# Fitting a helical minibinder to a cyanovirin-N domain

How can a binder cover exposed aromatic rings while also satisfying the charges around them? Burying a ring is usually favorable, but burying a charge without a partner is costly. This is the problem posed by our target, a cyanovirin-N domain-containing protein from Cordycipitaceae, whose site lies mostly on strands.

The target sequence: MHFTTHLLAALAASAGAVSASAQCSNFLGSCSGMELRFLGDNGGEPWLHANGGCGDNNGGKSYGFFDLNSKFTNHNGNLAQSDEGGFGHSCRNIRYENGVLTAECGDNNGGTPTTSINLNEYICNINGQLECF

The starting binder, 74 residues long: MLTKEERRKAIVAAHKSGKFDEISDEIVENVVILTKGMTLKQKKDELERLMKRGGLNFEQVEKLYKEVKKKWAQ

Co-folded model of the target and the binder:
């Protein structure tokens, strides 16, 4: 019983190694010059841009950019990853530093608490392009 | 009349030419036609995907995004 549990845990760890293909993370490992840019009128919408480029599959660099509003949302004053997106509609003072997105986001009680999310846990570089899946 | 796939290919090919002047009224019009009937979220997601496939630099991204958003608002 005890030995079979350890064996199953080891097999699960081996299966967990395959999860690298299912995880989208660590764009900072291959992208540089990361900055937040606001596109469009009225203060603009928040985009992530790799001004130093992202490494591609051919040993070169490509222009890395990503519409943060497409994949990050505000859940009751907390930034979260979600395919619904839309955090920019209810957050203000949106800023970026060293992989971390920070903003003041409206909650369900009329407050605007400060919240942060580590984008490096959610965004990856796929052949020179920033993705979140 | 062009199919949606033919419009996608034309947009990507124009982007890959690398010329800034090739982000023209024709490119903007093709994006607007291709995205007709989509929700705003779907429109933005499609445009971002097209810009990535086309290899645009960020100055081109900013210009195309601004022009397309104006048309979508009309």
């Amino acid at each position: 019983m005890h030995f079979t549990t350890h064996l199953l845990a080891a097999l699960a760890a081996s299966a967990g190694a395959v999860s690298a293909s299912a995880q989208c993370s660590n764009f900072l490992g291959s992208c540089s010059g990361m900055e937040l840019r606001f596109l469009g009128d009225n203060g603009g919408e928040p985009w992530l841009h790799a001004n130093g480029g992202c490494g591609d599959n051919n040993g070169g660099k490509s222009y890395g950019f990503f519409d943060l509003n497409s994949k990050f949302t505000n859940h009751n004053g907390n930034l979260a990853q979600s395919d619904e997106g839309g955090f920019g509609h209810s957050c203000r003072n949106i800023r970026y530093e060293n992989g971390v997105l920070t903003a003041e986001c409206g909650d369900n009680n009329g407050g605007t608490p400060t919240t942060s999310i580590n984008l490096n846990e959610y965004i990856c570089n796929i052949n020179g392009q920033l993705e979140c899946f | 009349m062009l199919t949606k796939e033919e419009r996608r290919k034309a947009i990507v090919a124009a982007h890959k030419s690398g010329k800034f002047d090739e982000i023209s009224d024709e490119i903007v019009e093709n994006v607007v036609i291709l995205t007709k009937g989509m929700t705003l979220k779907q429109k933005k997601d499609e445009l971002e995907r097209l810009m990535k496939r086309g290899g645009l630099n960020f100055e081109q991204v900013e210009k195309l995004y601004k022009e397309v958003k104006k048309k979508w608002a009309q």

All structures and binding effects described here, however plausible, are computed predictions and have not been measured.

The target offers a nonpolar patch of L39, W47 and F65, bordered by R37, E45 and D67. The starting binder covers the patch with M51 from helix 3 and F58, V61 and Y65 from helix 4. Around it, binder K44 and K69 form salt bridges with target E45, and binder E62 pairs with target R37. Each mutant is made from the running best, initially this starting design, and every change is in the binder.

## K to H at position 52, N to I at position 57

With H52 and I57, affinity for the target will probably fall sharply. Binder K52, in helix 3, hydrogen-bonds to the backbone of target F65 and L130, while binder loop residue N57 rests against target Y63. The mutant cannot be placed reliably. Histidine may be too short to replace lysine, though either change could be responsible.

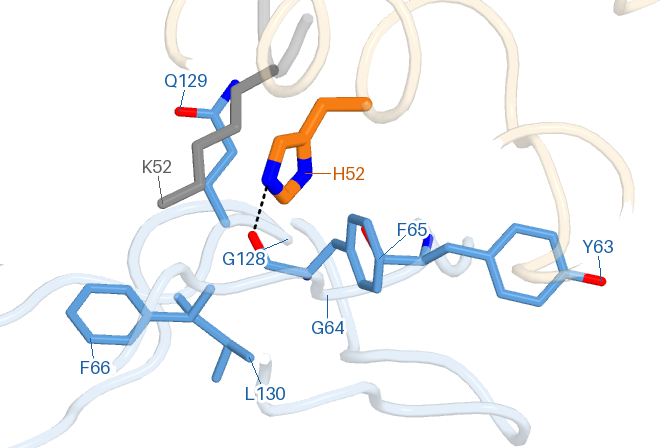
K to H at position 52, with the old side chain gray, the new one orange and target residues, including F65, Q129 and L130, blue. Here and below, any dashes link polar atoms that lie close in one sampled model; some don't hold up in repeat predictions, and the text doesn't count them.

## K to L at position 43, K to R at position 52

Following these changes, the target is predicted to be bound far worse than by the running best. Binder K43, in helix 3, has no lasting target contact, and no dependable complex emerges for the mutant. Arginine keeps the charge at position 52, but its broad tip may fit the target's backbone less well.

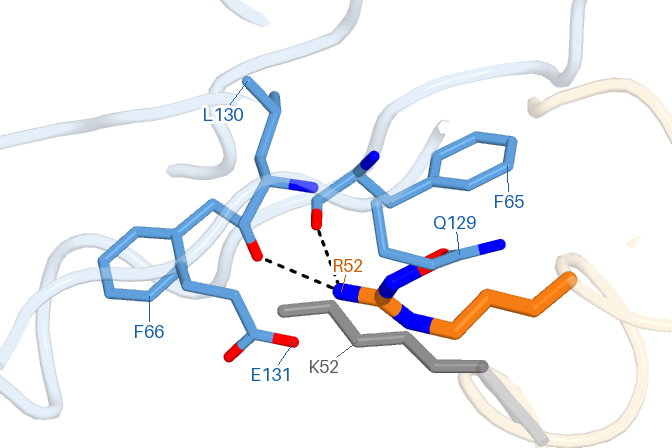
K to R at position 52, near target F65, L130 and E131.

## V to I at position 61, K to E at position 66

In the I61, E66 mutant, predicted recognition of the target is far poorer. Binder V61 touches target W47 and F65, whereas the larger isoleucine keeps only F65. Further along helix 4, K66 grazes target D41; E66 hydrogen-bonds to the backbone of target G40 but puts a negative charge beside D41. Poorer packing and repulsion may both contribute.

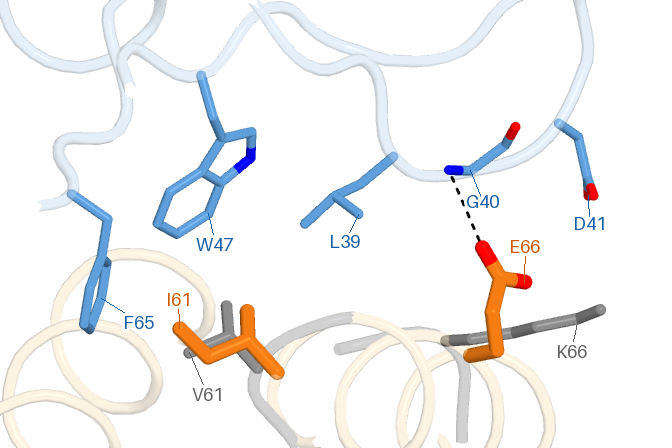
V to I at position 61 and K to E at position 66, near target G40, D41, W47 and F65.

## L to E at position 56, F to G at position 58

Given E56 and G58, affinity will probably drop steeply. Binder F58 lies against target R37, L39, W47, H49 and F65, and glycine has no side chain to cover that surface. Glutamate also adds charge in the binder loop where L56 brushes target Y63 and F65. Both are plausible costs, but the mutant's position is unresolved.

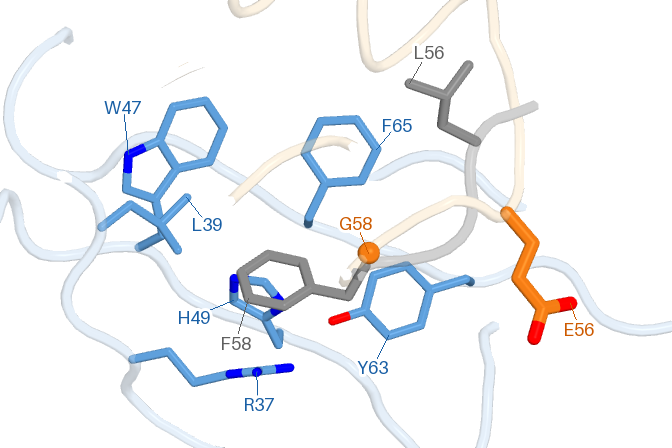
F to G at position 58 and L to E at position 56, near target W47, H49, Y63 and F65.

## M to F at position 51, F to M at position 58

After this swap, the target is expected to be bound much more weakly than by the running best. Both original side chains meet target W47 and F65, and the mutant has no convincing docked arrangement. Composition is unchanged, which suggests that the placement of rigid and flexible groups matters.

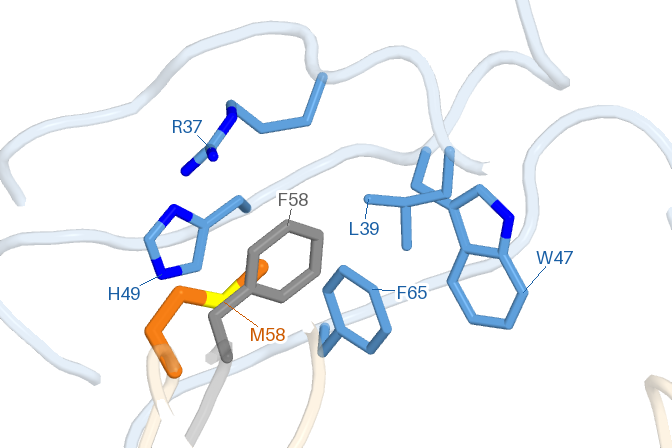
F to M at position 58, near target W47, H49 and F65.

## E to W at position 48, E to W at position 62

In the double tryptophan mutant, modelled recognition is much poorer. Binder E48, in helix 3, touches target W47 and hydrogen-bonds to the backbone of target D67, despite their like charges. The new contacts are uncertain, but the large rings may crowd the interface, and binder W62 cannot keep the salt bridge to target R37.

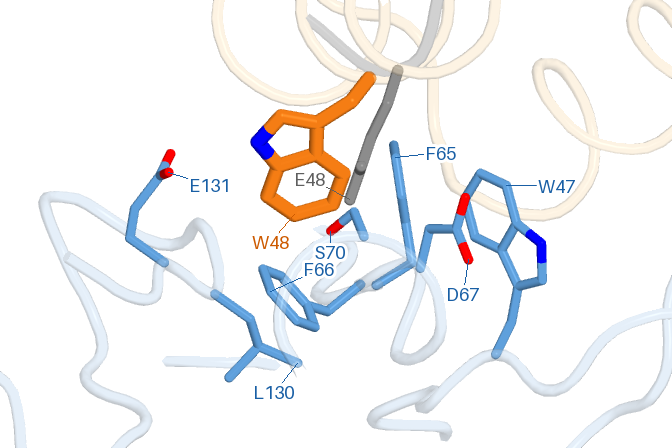
E to W at position 48, overlaid on the earlier pose near target W47, F65 and D67.

## K to E at position 44, E to A at position 48

With E44 and A48, affinity will probably decrease greatly. The charge reversal in helix 3 replaces the partner of target E45 with another acid, while alanine offers target W47 and D67 little surface. These are inferences from the old contacts, since the mutant finds no clear binding mode.

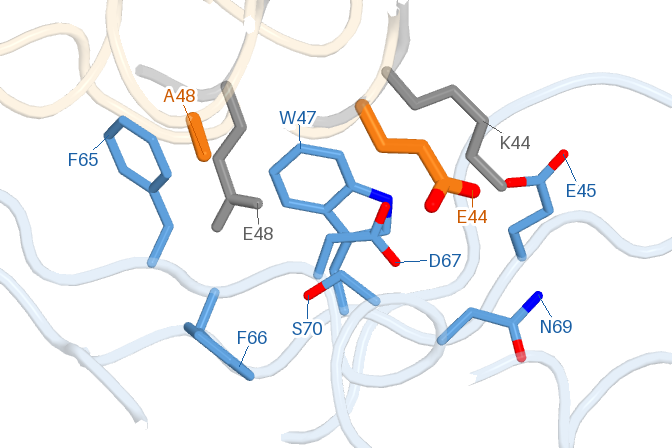
E to A at position 48 and K to E at position 44, overlaid on the earlier pose near target E45, W47 and D67.

## M to G at position 51, F to W at position 58

Following these changes, predicted binding falls far below that of the running best. No trustworthy geometry results. Glycine removes a side chain that meets target W47 and F65 and may loosen helix 3, while tryptophan may be too large for the space that binder F58 fills.

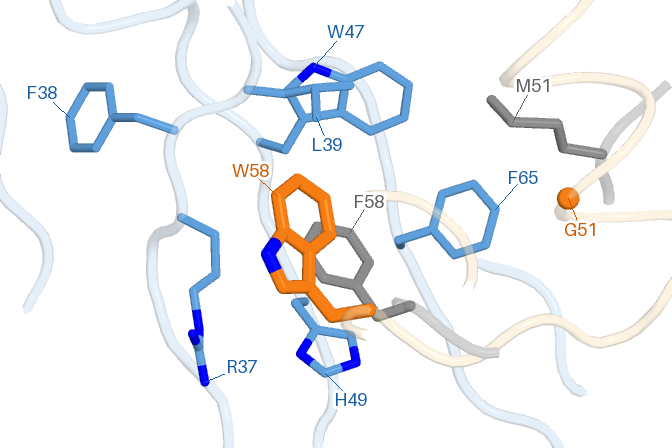
F to W at position 58 and M to G at position 51, near target R37, W47, H49 and F65.

## E to L at position 48, K to T at position 66

In the L48, T66 mutant, computed recognition is poorer. Leucine touches target W47, F65 and F66, shedding both the repulsion and the hydrogen bond with target D67. Threonine loses the faint contact with target D41. Binder M51 also leaves target W47, and binder K52 loses its bond to the backbone of target F65. The losses may outweigh the relief of charge.

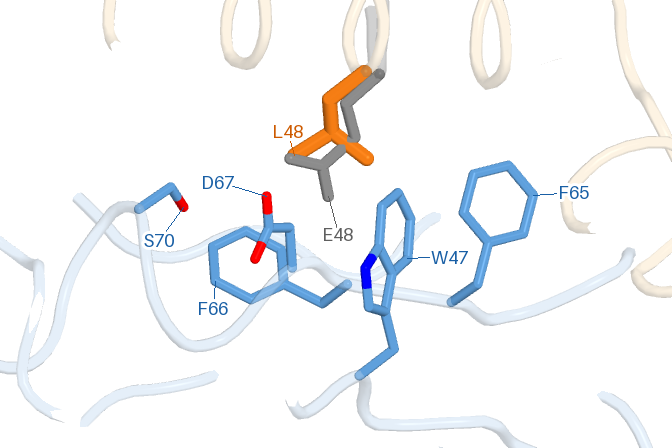
E to L at position 48, near target W47, F65, F66 and D67.

## G to E at position 55, Y to T at position 65

Given E55 and T65, affinity will probably be far lower. Binder Y65 covers target L39, E45 and W47 and hydrogen-bonds to E45, a reach that threonine lacks. Binder G55 only skims target Y63, but its flexibility may help the loop turn. How the mutant would dock is unclear.

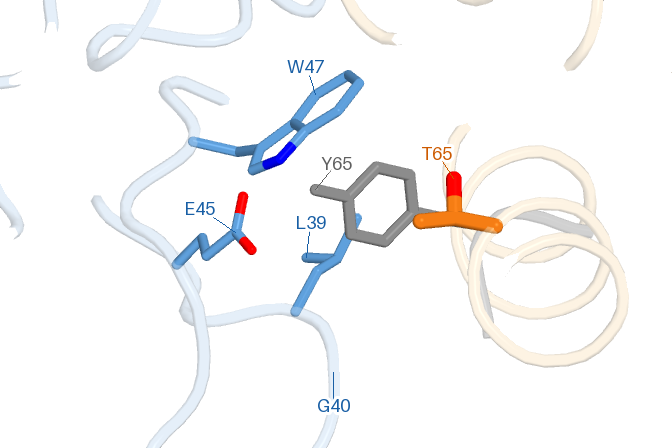
Y to T at position 65, overlaid on the earlier pose near target L39, E45 and W47.

## F to L at position 58, Y to K at position 65

After these changes, the target is expected to be bound far worse than by the running best. Helix 4 gives up the rings that lie against target L39 and W47, and no reliable complex is predicted. Leucine and lysine may be poor substitutes for those flat surfaces.

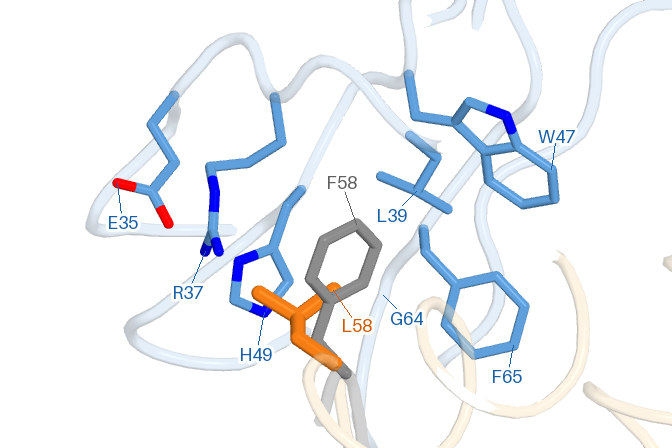
F to L at position 58, overlaid on the earlier pose near target L39, W47 and H49.

## N to D at position 57, W to F at position 72

In the D57, F72 mutant, predicted recognition is much poorer. Aspartate adds charge where binder N57 meets target Y63, while binder W72, in helix 4, has no persistent target contact. The mutant's placement is uncertain, and the old contacts do not explain so large an effect.

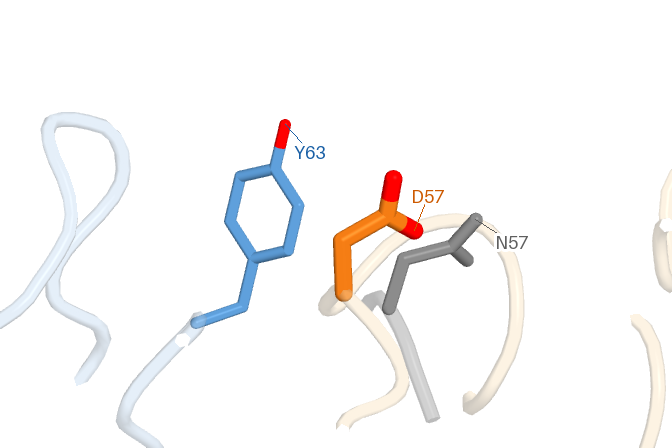
N to D at position 57, beside target Y63.

## F to H at position 58, K to V at position 69

With H58 and V69, affinity will probably increase. Histidine keeps contact with target R37 and H49, trades L39, W47 and F65 for Y63, and hydrogen-bonds to target H49 and the backbone of A50. A compact ring with polar nitrogens seems to suit this edge of the patch.

Valine gives up the salt bridge to target E45, and binder Y65 shifts its packing from target E45 to G40. The new hydrogen bonds are a plausible source of the gain, though neither change is tested alone. Both are carried forward in the new running best.

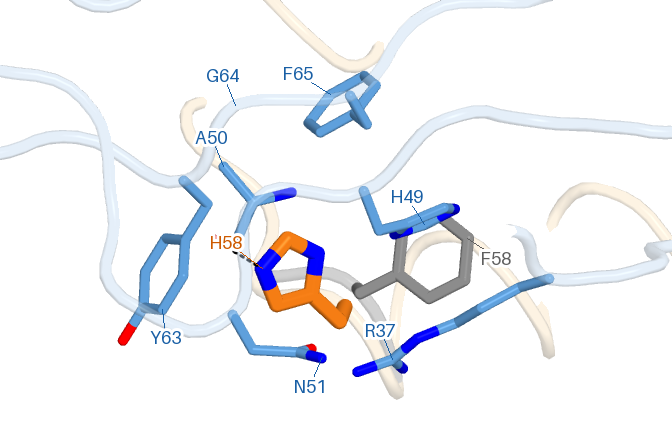
F to H at position 58, near target R37, H49, A50 and Y63.

## N to Q at position 30, E to M at position 48

Following these changes, the target is predicted to be bound better than by the running best. Binder position 30, in helix 2, makes no regular target contact before or after. Methionine lies along target W47, F66 and D67, losing glutamate's hydrogen bond but also its repulsion. Binder D45 gains a hydrogen bond to target S70, binder K66 a salt bridge to target D41, and binder V61 contact with target W47, which binder M51 loses.

The earlier leucine mutant also removes this charge, so neutrality is no guarantee. A flexible, unbranched chain may fit better, although the background and accompanying change differ too. This mutant becomes the running best.

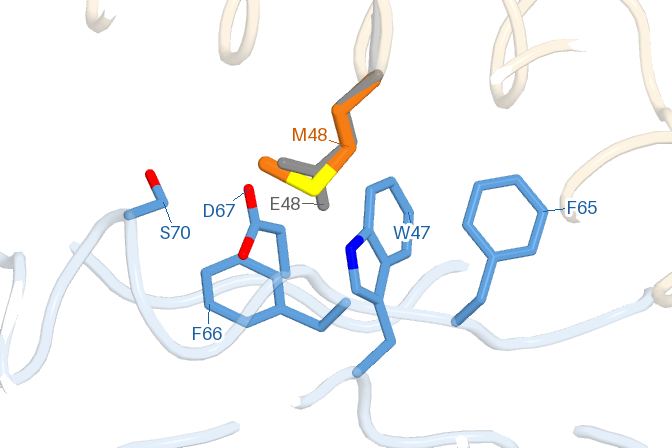
E to M at position 48, near target W47, F66 and D67.

## H to F at position 58, V to A at position 68

In the F58, A68 mutant, modelled recognition is far poorer. Phenylalanine touches target R37, L39 and H49 but cannot make histidine's hydrogen bonds. The binder shifts, and its D45 loses target S70. Position 68 has no stable target contact in either form, so any effect of alanine is probably indirect.

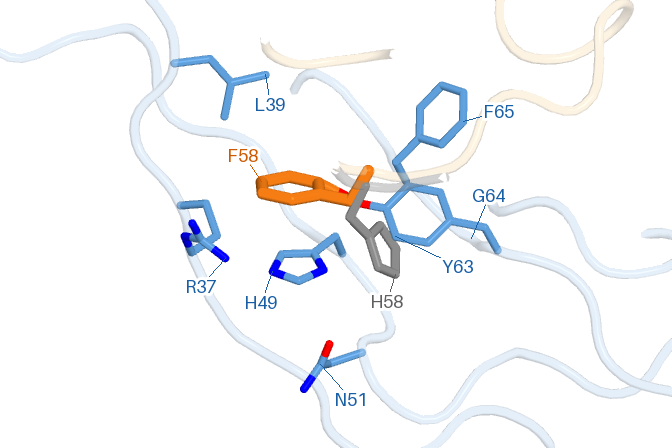
H to F at position 58, near target R37, L39 and H49.

## K to E at position 9, H to F at position 58

Given E9 and F58, affinity will probably decrease. Neither residue at position 9, in helix 1, engages the target steadily. Phenylalanine recovers its original contacts, but the hydrogen bonds to target H49 and A50 disappear, as does that between binder D45 and target S70. Two reversions with different partners now point to histidine's value.

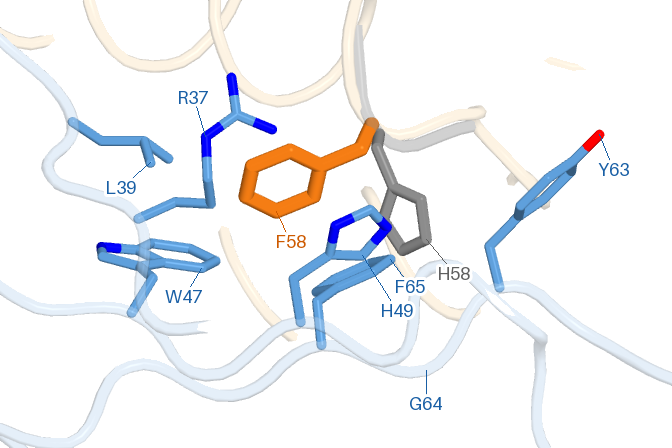
H to F at position 58, near target L39, W47, H49 and F65.

## K to H at position 44, E to R at position 62

After these changes, the target is expected to be bound far worse than by the running best. Histidine, mostly neutral, is a weak partner for target E45, and arginine puts a positive charge where binder E62 pairs with target R37. Broken charge pairing is a likely cause, though the mutant has no well-defined placement.

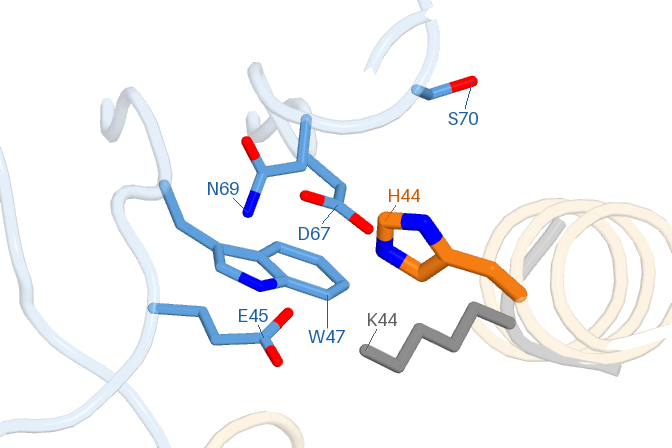
K to H at position 44, overlaid on the earlier pose near target E45, W47 and D67.

## What this target wants from a binder

The overall best design carries N to Q at position 30, E to M at position 48, F to H at position 58 and K to V at position 69. It is predicted to bind far better than the start, with a confidently modelled interface.

Its sequence: MLTKEERRKAIVAAHKSGKFDEISDEIVEQVVILTKGMTLKQKKDELMRLMKRGGLNHEQVEKLYKEVVKKWAQ

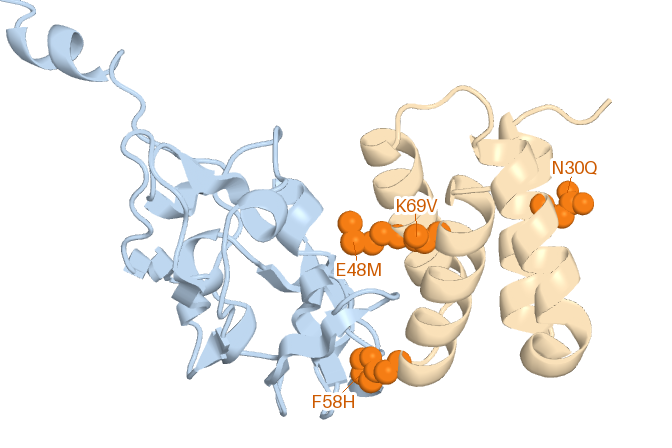
The final complex, with the target pale blue, the binder pale orange and side chains that differ from the start as orange spheres.

The predictions favor a nonpolar center on helices 3 and 4. Flexible M48 and M51 and small V61 together cover target W47 and F65, while binder Y65 supplies a ring for target L39 and W47 and a hydroxyl for E45. At position 58 they favor histidine, which can both pack and hydrogen-bond near target H49 and A50.

At the rim they favor complementary charges: binder K44, K52, E62 and K66 face target E45, E131, R37 and D41, respectively. Binder K41 and K52 also bond to the target's backbone, and binder D45 to target S70. The salt bridge from binder K69 appears dispensable.

Because the changes come in pairs, lessons about single positions remain inferences. Within that limit, the predictions argue against reversing rim charges, replacing K52 or Y65, or putting glycine or bulky tryptophan into the center of the interface.